# Fitting a helical minibinder to an XRE-family regulator

A methionine sits on a helix of the target, with a second methionine one turn away and a phenylalanine nearby. This oily patch is part of a long site that also includes many polar and charged residues. The target is a transcriptional regulator with an XRE-family helix-turn-helix domain, from Aquamicrobium lusatiense.

Target sequence: MNEIEKILRDLKGRHGINASQVAEALGVSKVTVSRWRSGSLVPSASKLAALRSFYETQMTGAPTVPPAVDSRDGMIVRMAALGHNYTEISKVFEISRERVRQIVSQHGAPRRRR

The binder has 85 residues and meets the target with two helices.

Starting sequence: SEEELEEKEEELERELEELARQMEQLEQNMENVERMMEVAEGSGEEKKRELLAYARQMRQNITDDYEEALAERRIALQELEEVQQ

This is the structural model for those sequences.
């Protein structure tokens, strides 16, 4: 039994989470998950990591999941954590500084001075 | 049955539309990564090193996701052609 089959079986058996719910959580179609399970489609390293992270979150009951590392919001948060100012970040993603601030605040701000 | 084939055809068409949206987003994220590398080149040494390492990893992740999406699109198009015969 491959790792994906084991993860999906545990999610259903221990947490009542079916393949459709996994697909929704990862932003893929139910058919994609089925193809991963059967082996007709090899998931990207990023998608496999996302599946493992989702599984670990369900097993531990962890709080809200941070944005995917390779998503726009994930990249914004990472730049902020590295100390780049919101003006620099806004130019990278072609959004307003205010929108950058909102996203960073929404997904866990870098260390704030207060 | 014909009803089952029509349902599968509709499901495949929805999947192809979702894949197109995903591929568009991956293309935009790649442009964002390229601009991140430009910012890194203008940063102090430590920030430059860290942001470049991160951006290179993101570029690889986006490339891998795009290749998976292309493979999935190819499979879905093949299945759609089979249903439509």
């Amino acid at each position: 039994m491959n790792e994906i089959e084991k993860i999906l079986r545990d999610l259903k058996g221990r947490h009542g989470i079916n393949a459709s719910q996994v697909a929704e959580a990862l932003g893929v179609s139910k058919v994609t998950v089925s193809r991963w399970r059967s082996g007709s489609l090899v998931p990207s390293a990023s998608k496999l990591a996302a599946l493992r992270s989702f599984y670990e979150t369900q097993m531990t009951g962890a709080p809200t999941v941070p944005p995917a590392v390779d998503s726009r919001d994930g990249m914004i948060v990472r730049m902020a954590a590295l100390g780049h100012n919101y003006t620099e970040i806004s130019k990278v993603f072609e959004i307003s500084r205010e929108r950058v601030r909102q996203i960073v605040s929404q997904h866990g701000a870098p260390r704030r001075r207060r | 049955s014909e009803e089952e084939l029509e349902e599968k055809e509709e499901e495949l068409e929805r999947e192809l539309e979702e894949l197109a949206r995903q591929m568009e987003q991956l293309e935009q994220n790649m442009e964002n990564v390229e601009r991140m590398m430009e910012v890194a080149e203008g940063s102090g040494e430590e920030k430059k090193r860290e942001l470049l390492a991160y951006a290179r990893q993101m570029r690889q992740n986006i490339t891998d996701d795009y290749e998976e999406a292309l493979a999935e699109r190819r499979i879905a198009l093949q299945e759609l052609e089979e249903v439509q015969q």

All structures and effects on binding described here are inferred by computation, and none has been measured. Each round mutates the working design, meaning the best design so far, and is compared with it. Both chains happen to have an Arg35 and a Lys47, so watch which is which.

## Along helix 1

Round 1. What does Glu11→Ile do, near the start of the binder's first helix?

Result: Predicted affinity holds about level, and the mutation is not kept. The glutamate rests against target Val31, whereas isoleucine finds no lasting partner. A hydrophobic side chain placed near a hydrophobic target residue does not necessarily engage it.

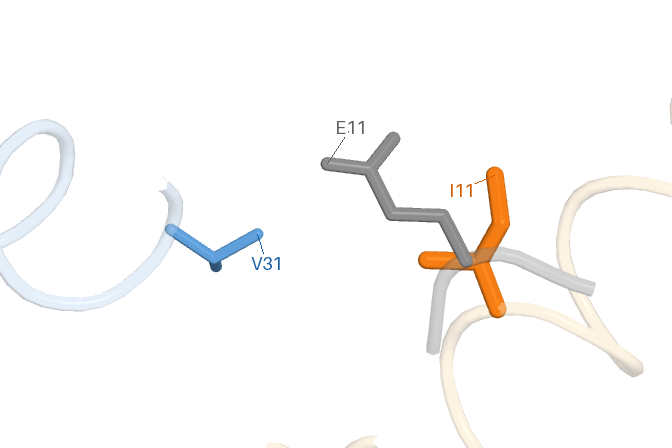
Glu11→Ile beside target Val31, with the old side chain in gray, the new one in orange and the target in blue. The close-ups each come from a single predicted structure, whose polar contacts are dashed; the description keeps to bonds found in a majority of the models.

Round 2. How does the binder respond to Arg35→Ile, farther along the same helix?

Result: Predicted affinity falls, so arginine stays. It forms a salt bridge with target Glu94 and a hydrogen bond to the backbone of target Val92, while lying against both. Isoleucine keeps only the nonpolar contact with Val92, and the missing polar interactions probably account for the loss.

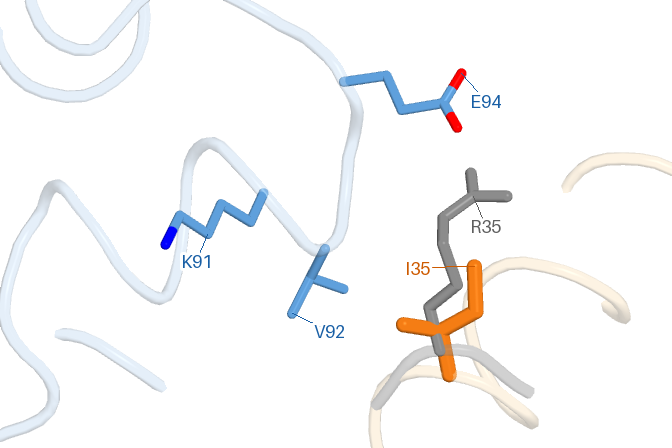
Binder Arg35→Ile with target Lys91, Val92 and Glu94.

Round 3. What comes of Asn32→His, about a turn back?

Result: There is little change in predicted affinity, and asparagine remains. Histidine touches target Phe93, as asparagine does, and adds a hydrogen bond to the backbone of target Val92. Binder Val39 meanwhile loses touch with that valine, which may offset the new bond.

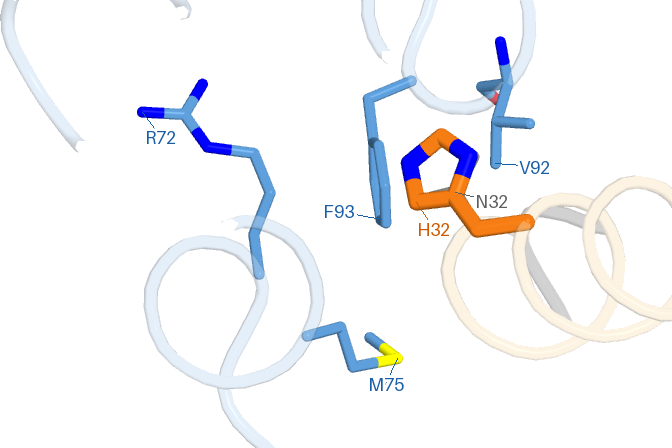
Asn32→His among target Arg72, Met75, Val92 and Phe93.

## Helix 2 and the adjoining face of helix 1

Round 4. What happens when Asp64→Gln and Asp65→Leu remove neighbouring negative charges from helix 2?

Result: Predicted affinity stays about the same, and neither mutation is adopted. Binder position 64 hardly engages the target in either form. Binder Asp65 hydrogen-bonds to target Ser44 but sits near the like charge of target Asp70, which leucine merely grazes. Relief from that repulsion may be cancelled by the loss of the bond and of nearby contacts.

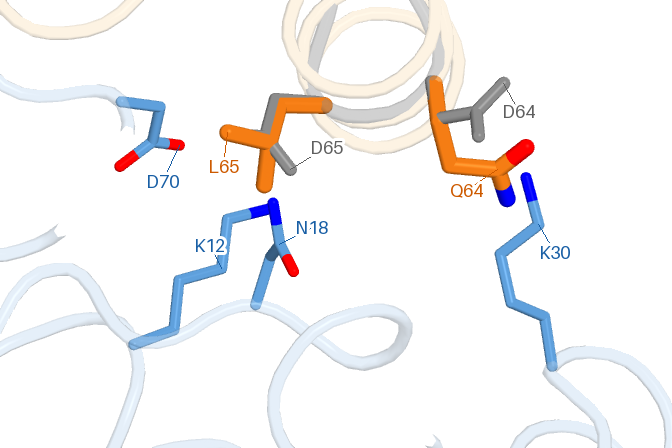
Asp64→Gln and Asp65→Leu, with the old binder laid onto the new pose near target Lys12, Asn18, Lys30 and Asp70.

Round 5. How does the design fare with Asn32→Tyr on helix 1 and Asp65→His on helix 2?

Result: Predicted affinity rises, and both mutations enter the working design. Tyrosine keeps the contact with target Phe93 and spreads onto Arg72 and Met75. Histidine gives up the bond to target Ser44, but hydrogen-bonds to target Ser46 and Asp70 and leans on target Lys47. A broader ring on the oily patch and a bond in place of a repulsion are both plausible gains, though their shares cannot be separated.

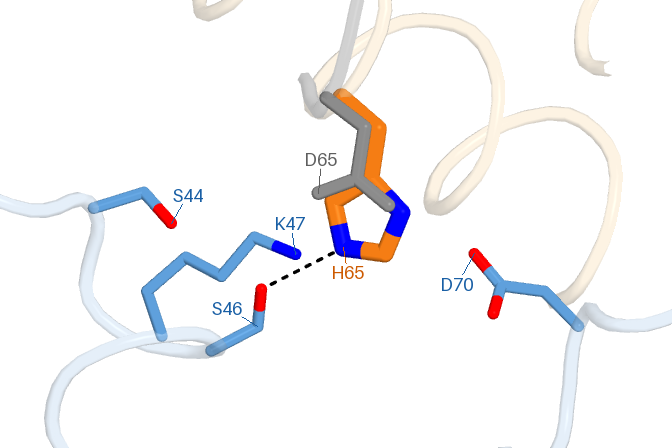
Asp65→His with target Ser44, Ser46, Lys47 and Asp70.

Round 6. What follows from Gln22→Leu on helix 1 together with Lys47→Ile on helix 2?

Result: Predicted affinity falls sharply, and the pair is dropped. In the working design, binder Gln22 only brushes target Gly27, while binder Lys47 lies against target Gly83 and His84 and hydrogen-bonds to the Gly83 backbone. The variant cannot be placed reliably on the target. Isoleucine has no side-chain donor for that bond, which makes it a suspect, but either mutation could be responsible.

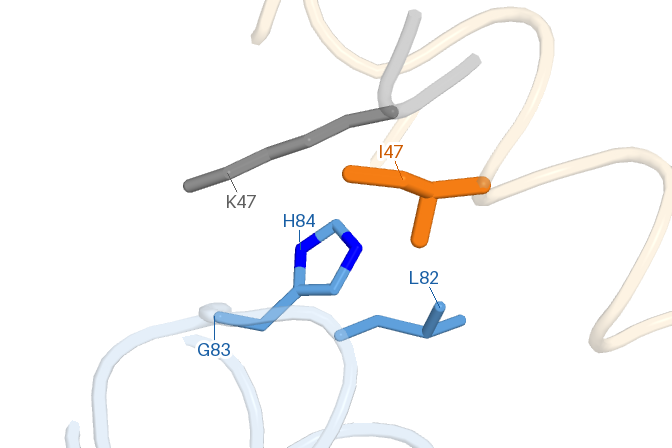
Binder Lys47→Ile, with the variant laid onto the earlier design's pose beside target Leu82, Gly83 and His84.

Round 7. What is the effect of Glu67→Gln and Glu72→Leu, both on helix 2?

Result: The pair raises predicted affinity and is carried forward. Binder position 67 has no stable target partner before or after. At position 72, glutamate hydrogen-bonds to target Thr32 and touches Leu41, whereas leucine settles against target Val31. Binder Glu18 and Leu19 also reach that valine, and binder Gln22 gains a bond to target Ser29. Better burial of Val31 is a plausible cause, although the charge removed at position 67 may contribute.

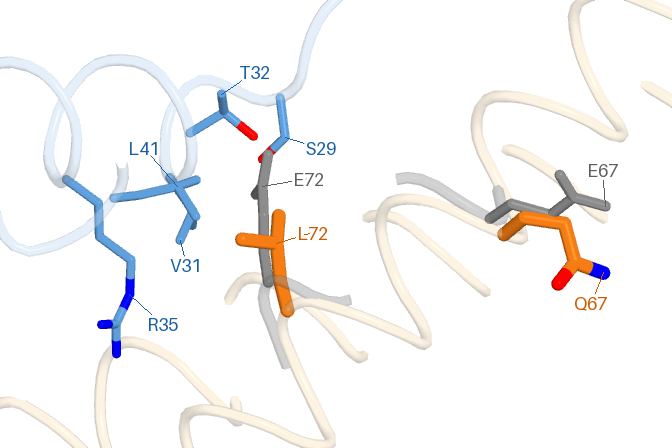
Glu72→Leu and Glu67→Gln with target Ser29, Val31, Thr32, Arg35 and Leu41.

Round 8. Where do Asn29→Tyr on helix 1 and Met58→Lys on helix 2 take the design?

Result: A steep fall in predicted affinity rules out the pair. Binder Asn29 hydrogen-bonds to the backbone of target Asp70 and touches Met75, while binder Met58 covers target Val69 and Asp70. The variant has no trustworthy bound arrangement, so its contacts are unknown. Crowding by the ring, or the cost of burying a charge, could each be to blame.

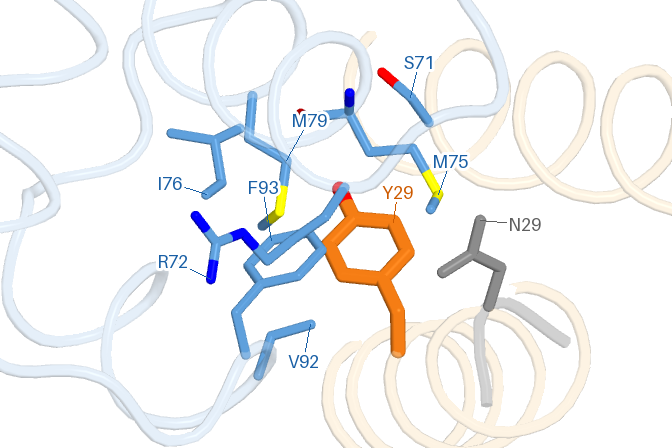
Asn29→Tyr, with the variant laid onto the earlier design's pose near target Ser71, Arg72, Met75, Met79 and Phe93.

Round 9. What does Ala76→Leu do, toward the end of helix 2?

Result: Predicted affinity rises, and leucine joins the working design. Alanine only skims target Arg35, and leucine skims both that residue and target Val31, so local contacts explain little. The gain may be indirect: among other shifts, binder His65 and Glu68 pick up interactions with target Lys47.

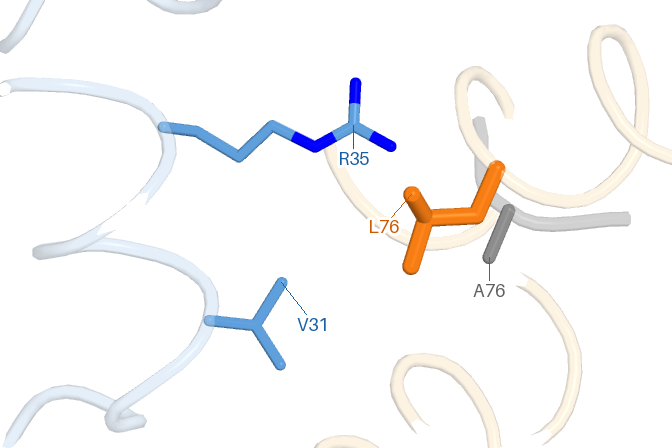
Ala76→Leu near target Val31 and Arg35.

## The target's methionine patch and the stretch around Val31

Round 10. How does Glu50→Gln, early in helix 2, affect the design?

Result: Predicted affinity is essentially unmoved, and glutamate stays. Both side chains lie against target Leu82, suggesting that this contact depends on their similar shape more than on charge.

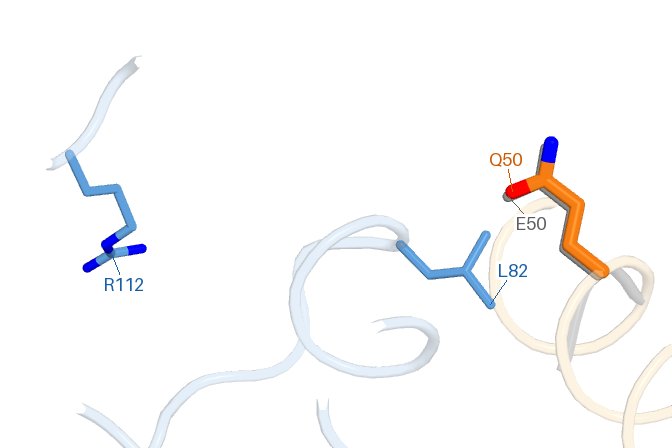
Glu50→Gln with target Leu82 and Arg112.

Round 11. What happens when Gln22→Ala shortens a side chain on helix 1?

Result: No clear change in predicted affinity follows, and glutamine is retained. It hydrogen-bonds to the backbone of target Gly27 and touches Val28 and Ser29, while alanine scarcely reaches Ser29. These contacts appear dispensable. That adds to the suspicion on Lys47→Ile in round 6, though leucine at position 22 could cause trouble that alanine does not.

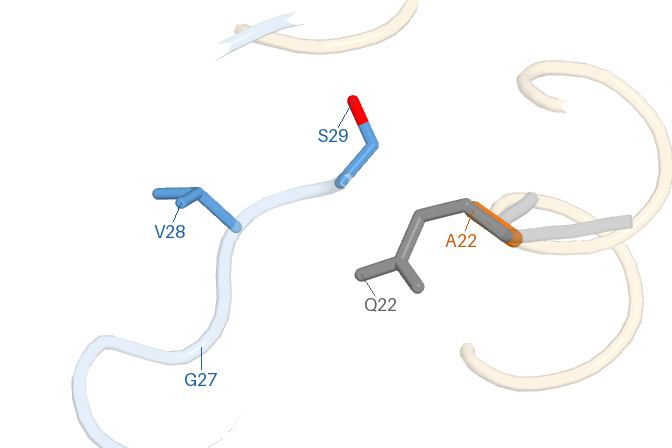
Gln22→Ala beside target Gly27, Val28 and Ser29.

Round 12. What comes of Tyr54→Met, which swaps a ring on helix 2 for a flexible chain?

Result: Predicted affinity falls, and the mutation is discarded. Tyrosine lies over target Met75 and Arg78 and hydrogen-bonds to the backbone of target Val69. Methionine keeps Arg78 but trades the others for target Met79 and Leu82. Either the flat ring or its hydroxyl could be what is missed, since this mutation removes both.

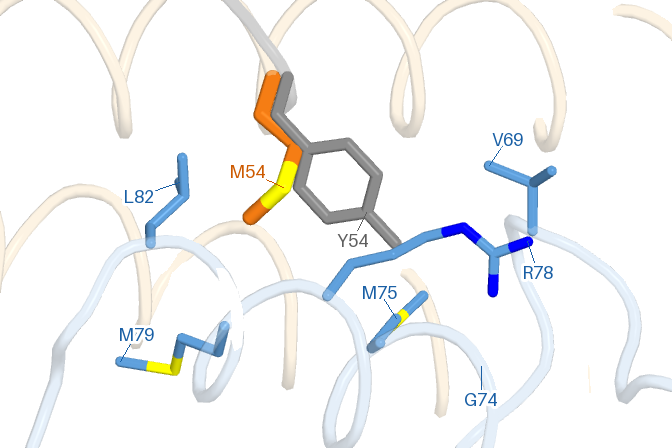
Tyr54→Met among target Val69, Met75, Arg78, Met79 and Leu82.

Round 13. How do Tyr32→Pro on helix 1 and Leu51→Ile on helix 2 play out?

Result: Together they lower predicted affinity, and neither is kept. Proline touches target Val92 and Phe93 but lacks tyrosine's reach to Arg72 and Met75, and it tends to strain helices. Binder Leu51 meets target Met79, Leu82 and His84, of which isoleucine retains only His84. Both mutations uncover part of the oily patch, so both may contribute.

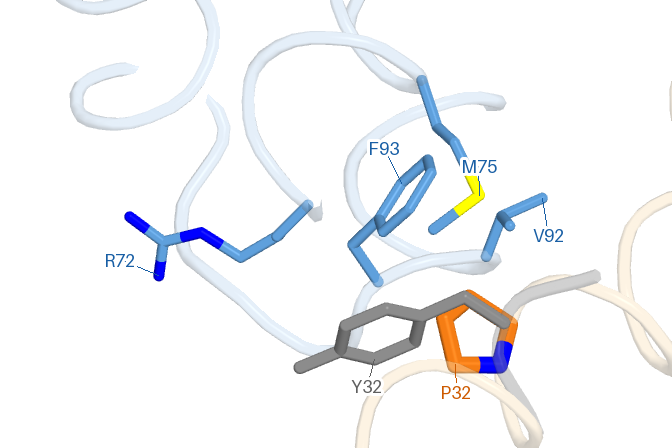
Tyr32→Pro with target Arg72, Met75, Val92 and Phe93.

Round 14. What about Leu51→Tyr on its own?

Result: Predicted affinity falls, leaving leucine in place. Tyrosine still meets target Met79 and His84 but not Leu82, and binder Lys47 no longer nestles against target Gly83 and His84. The larger ring probably disturbs this neighbour one turn away.

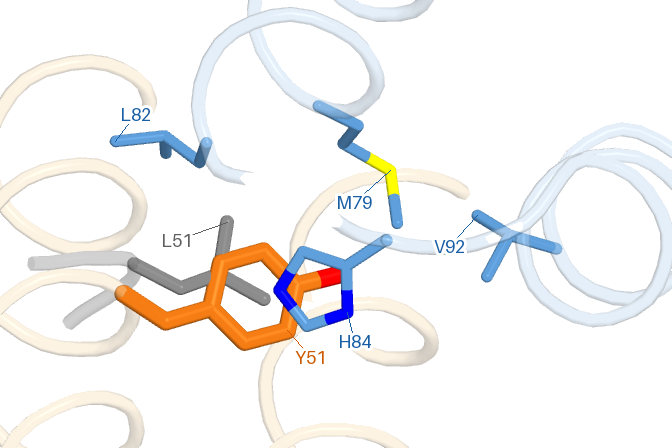
Leu51→Tyr among target Met79, Leu82, His84 and Val92.

Round 15. What does Leu72→Arg do, farther down helix 2?

Result: The fall in predicted affinity is large, and leucine stays. It sits against target Val31 and Thr32, whereas arginine makes no settled contact. Binder Glu15 also loses its hold on target Val31 and its salt bridge to target Arg35. A positive charge near that target arginine may upset the whole region.

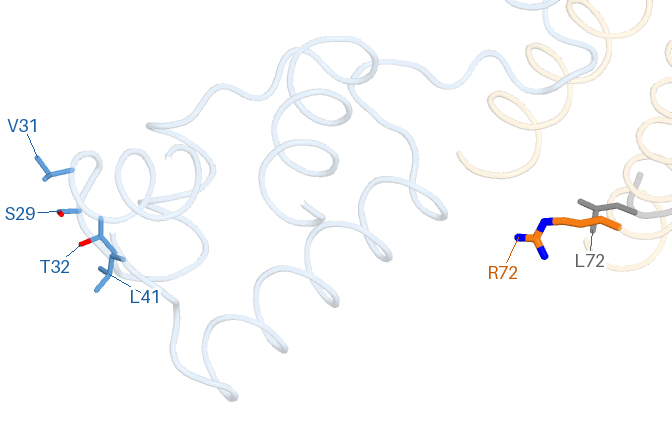
Leu72→Arg with target Ser29, Val31, Thr32 and Leu41.

Round 16. What happens when Tyr54→Phe removes just the hydroxyl?

Result: Predicted affinity rises, and the working design takes on phenylalanine. The ring still lies over target Met75 and Arg78, without the bond to the backbone of target Val69. Read alongside round 12, this suggests that the ring is the useful part. The hydroxyl may cost more to strip of water than its hydrogen bond repays.

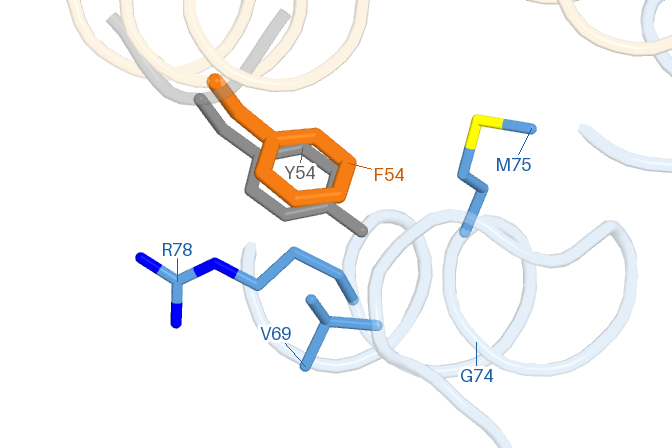
Tyr54→Phe with target Val69, Gly74, Met75 and Arg78.

## Glutamates along the binder's helices

Round 17. How does the design respond to Glu15→Gln on helix 1?

Result: Predicted affinity falls a long way, so glutamate is kept. It touches target Val31 and forms a salt bridge with target Arg35. With glutamine the binder shifts its pose, and the new side chain only grazes target Pro63. Because the two side chains are so alike in size, the negative charge is probably what helps hold the binder in position.

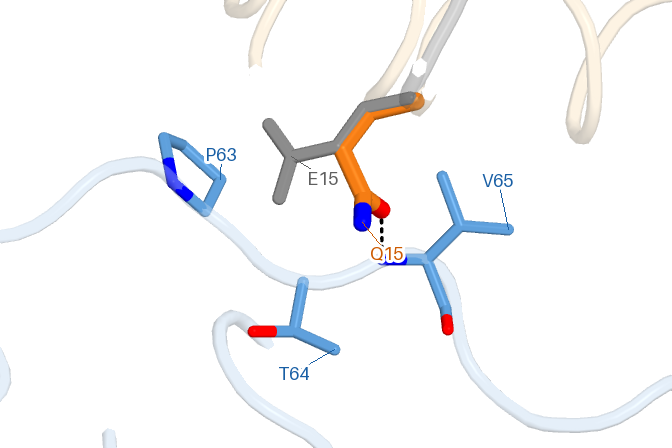
Glu15→Gln, with the old binder laid onto the new pose near target Pro63, Thr64 and Val65.

Round 18. What is the effect of Glu45→Gly, near the start of helix 2?

Result: Predicted affinity is about unchanged, and the mutation is set aside. Neither residue engages the target in any sustained way. Glycine can loosen a helix, but no such cost is apparent here.

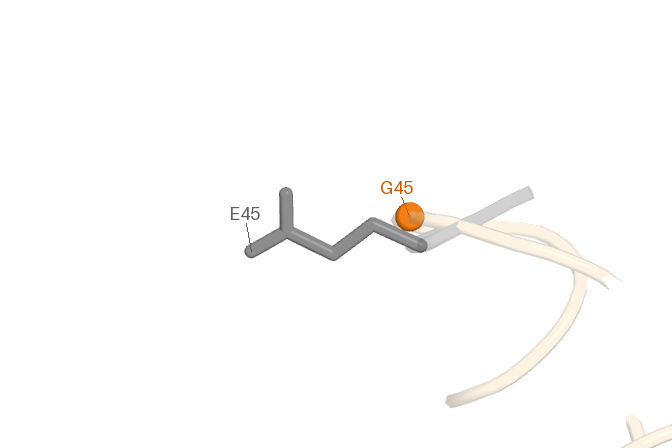
Glu45→Gly, with no target residue close enough to be drawn.

Round 19. What does Glu11→Gln do, back on helix 1?

Result: It leaves predicted affinity much as it was, and the working design stands. Binder Glu11 has lost its early contact with target Val31, and glutamine finds no partner either. The same substitution matters greatly one turn away at position 15, presumably because the charge there has a partner.

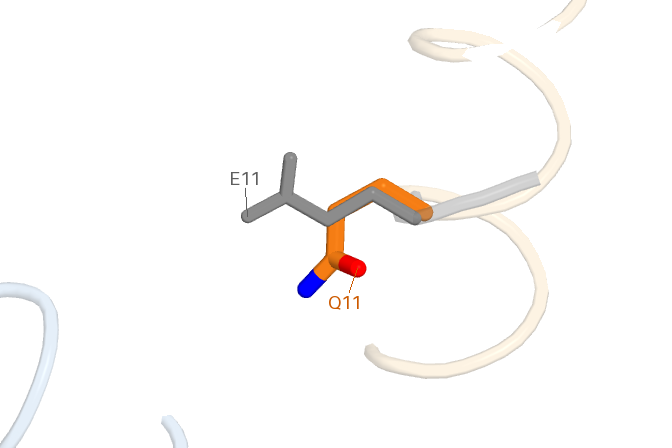
Glu11→Gln, with no target residue near enough to appear.

## The whole interface

The best design overall comes from round 16. It carries Asn32→Tyr, Tyr54→Phe, Asp65→His, Glu67→Gln, Glu72→Leu and Ala76→Leu. Its predicted affinity is far above that of the starting design, and its interface is modelled with confidence.

Final sequence: SEEELEEKEEELERELEELARQMEQLEQNMEYVERMMEVAEGSGEEKKRELLAFARQMRQNITDHYQEALALRRILLQELEEVQQ

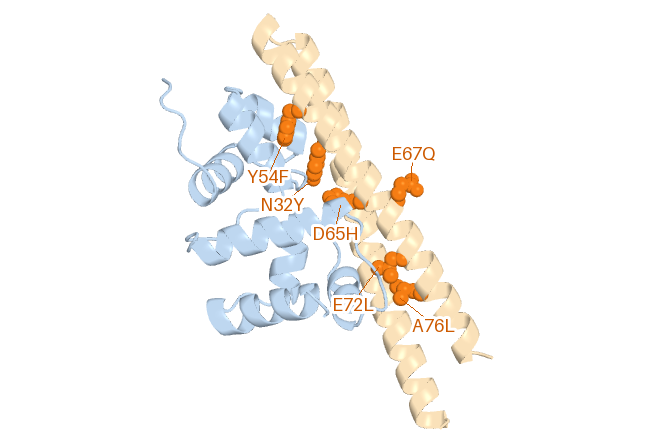
The final complex, with the target in pale blue, the binder in pale orange and the side chains that differ from the start as orange spheres.

Over target Met75, Met79 and Phe93, the predictions favor well-fitted hydrophobic side chains. At binder position 54, phenylalanine is preferred to tyrosine or methionine, and at 51, leucine is preferred to tyrosine. They also favor tyrosine at binder position 32 and a hydrogen-bonding histidine at 65, facing target Asp70, although that gain belongs to the two as a pair. Near target Val31, they favor leucines at binder positions 72 and 76, the first introduced alongside Gln67 and the second helping for reasons that remain unclear.

Around these patches, the predictions favor matched charges: binder Glu15 against target Arg35, and binder Arg35 against target Glu94. Binder Asn29, Lys47 and Met58 also look worth preserving, on the weaker evidence of paired mutations, while positions 11, 22, 45 and 50 tolerate the single changes tried. What the predictions discourage is breaking those salt bridges, putting arginine at binder position 72, crowding position 51 or removing the ring at position 54.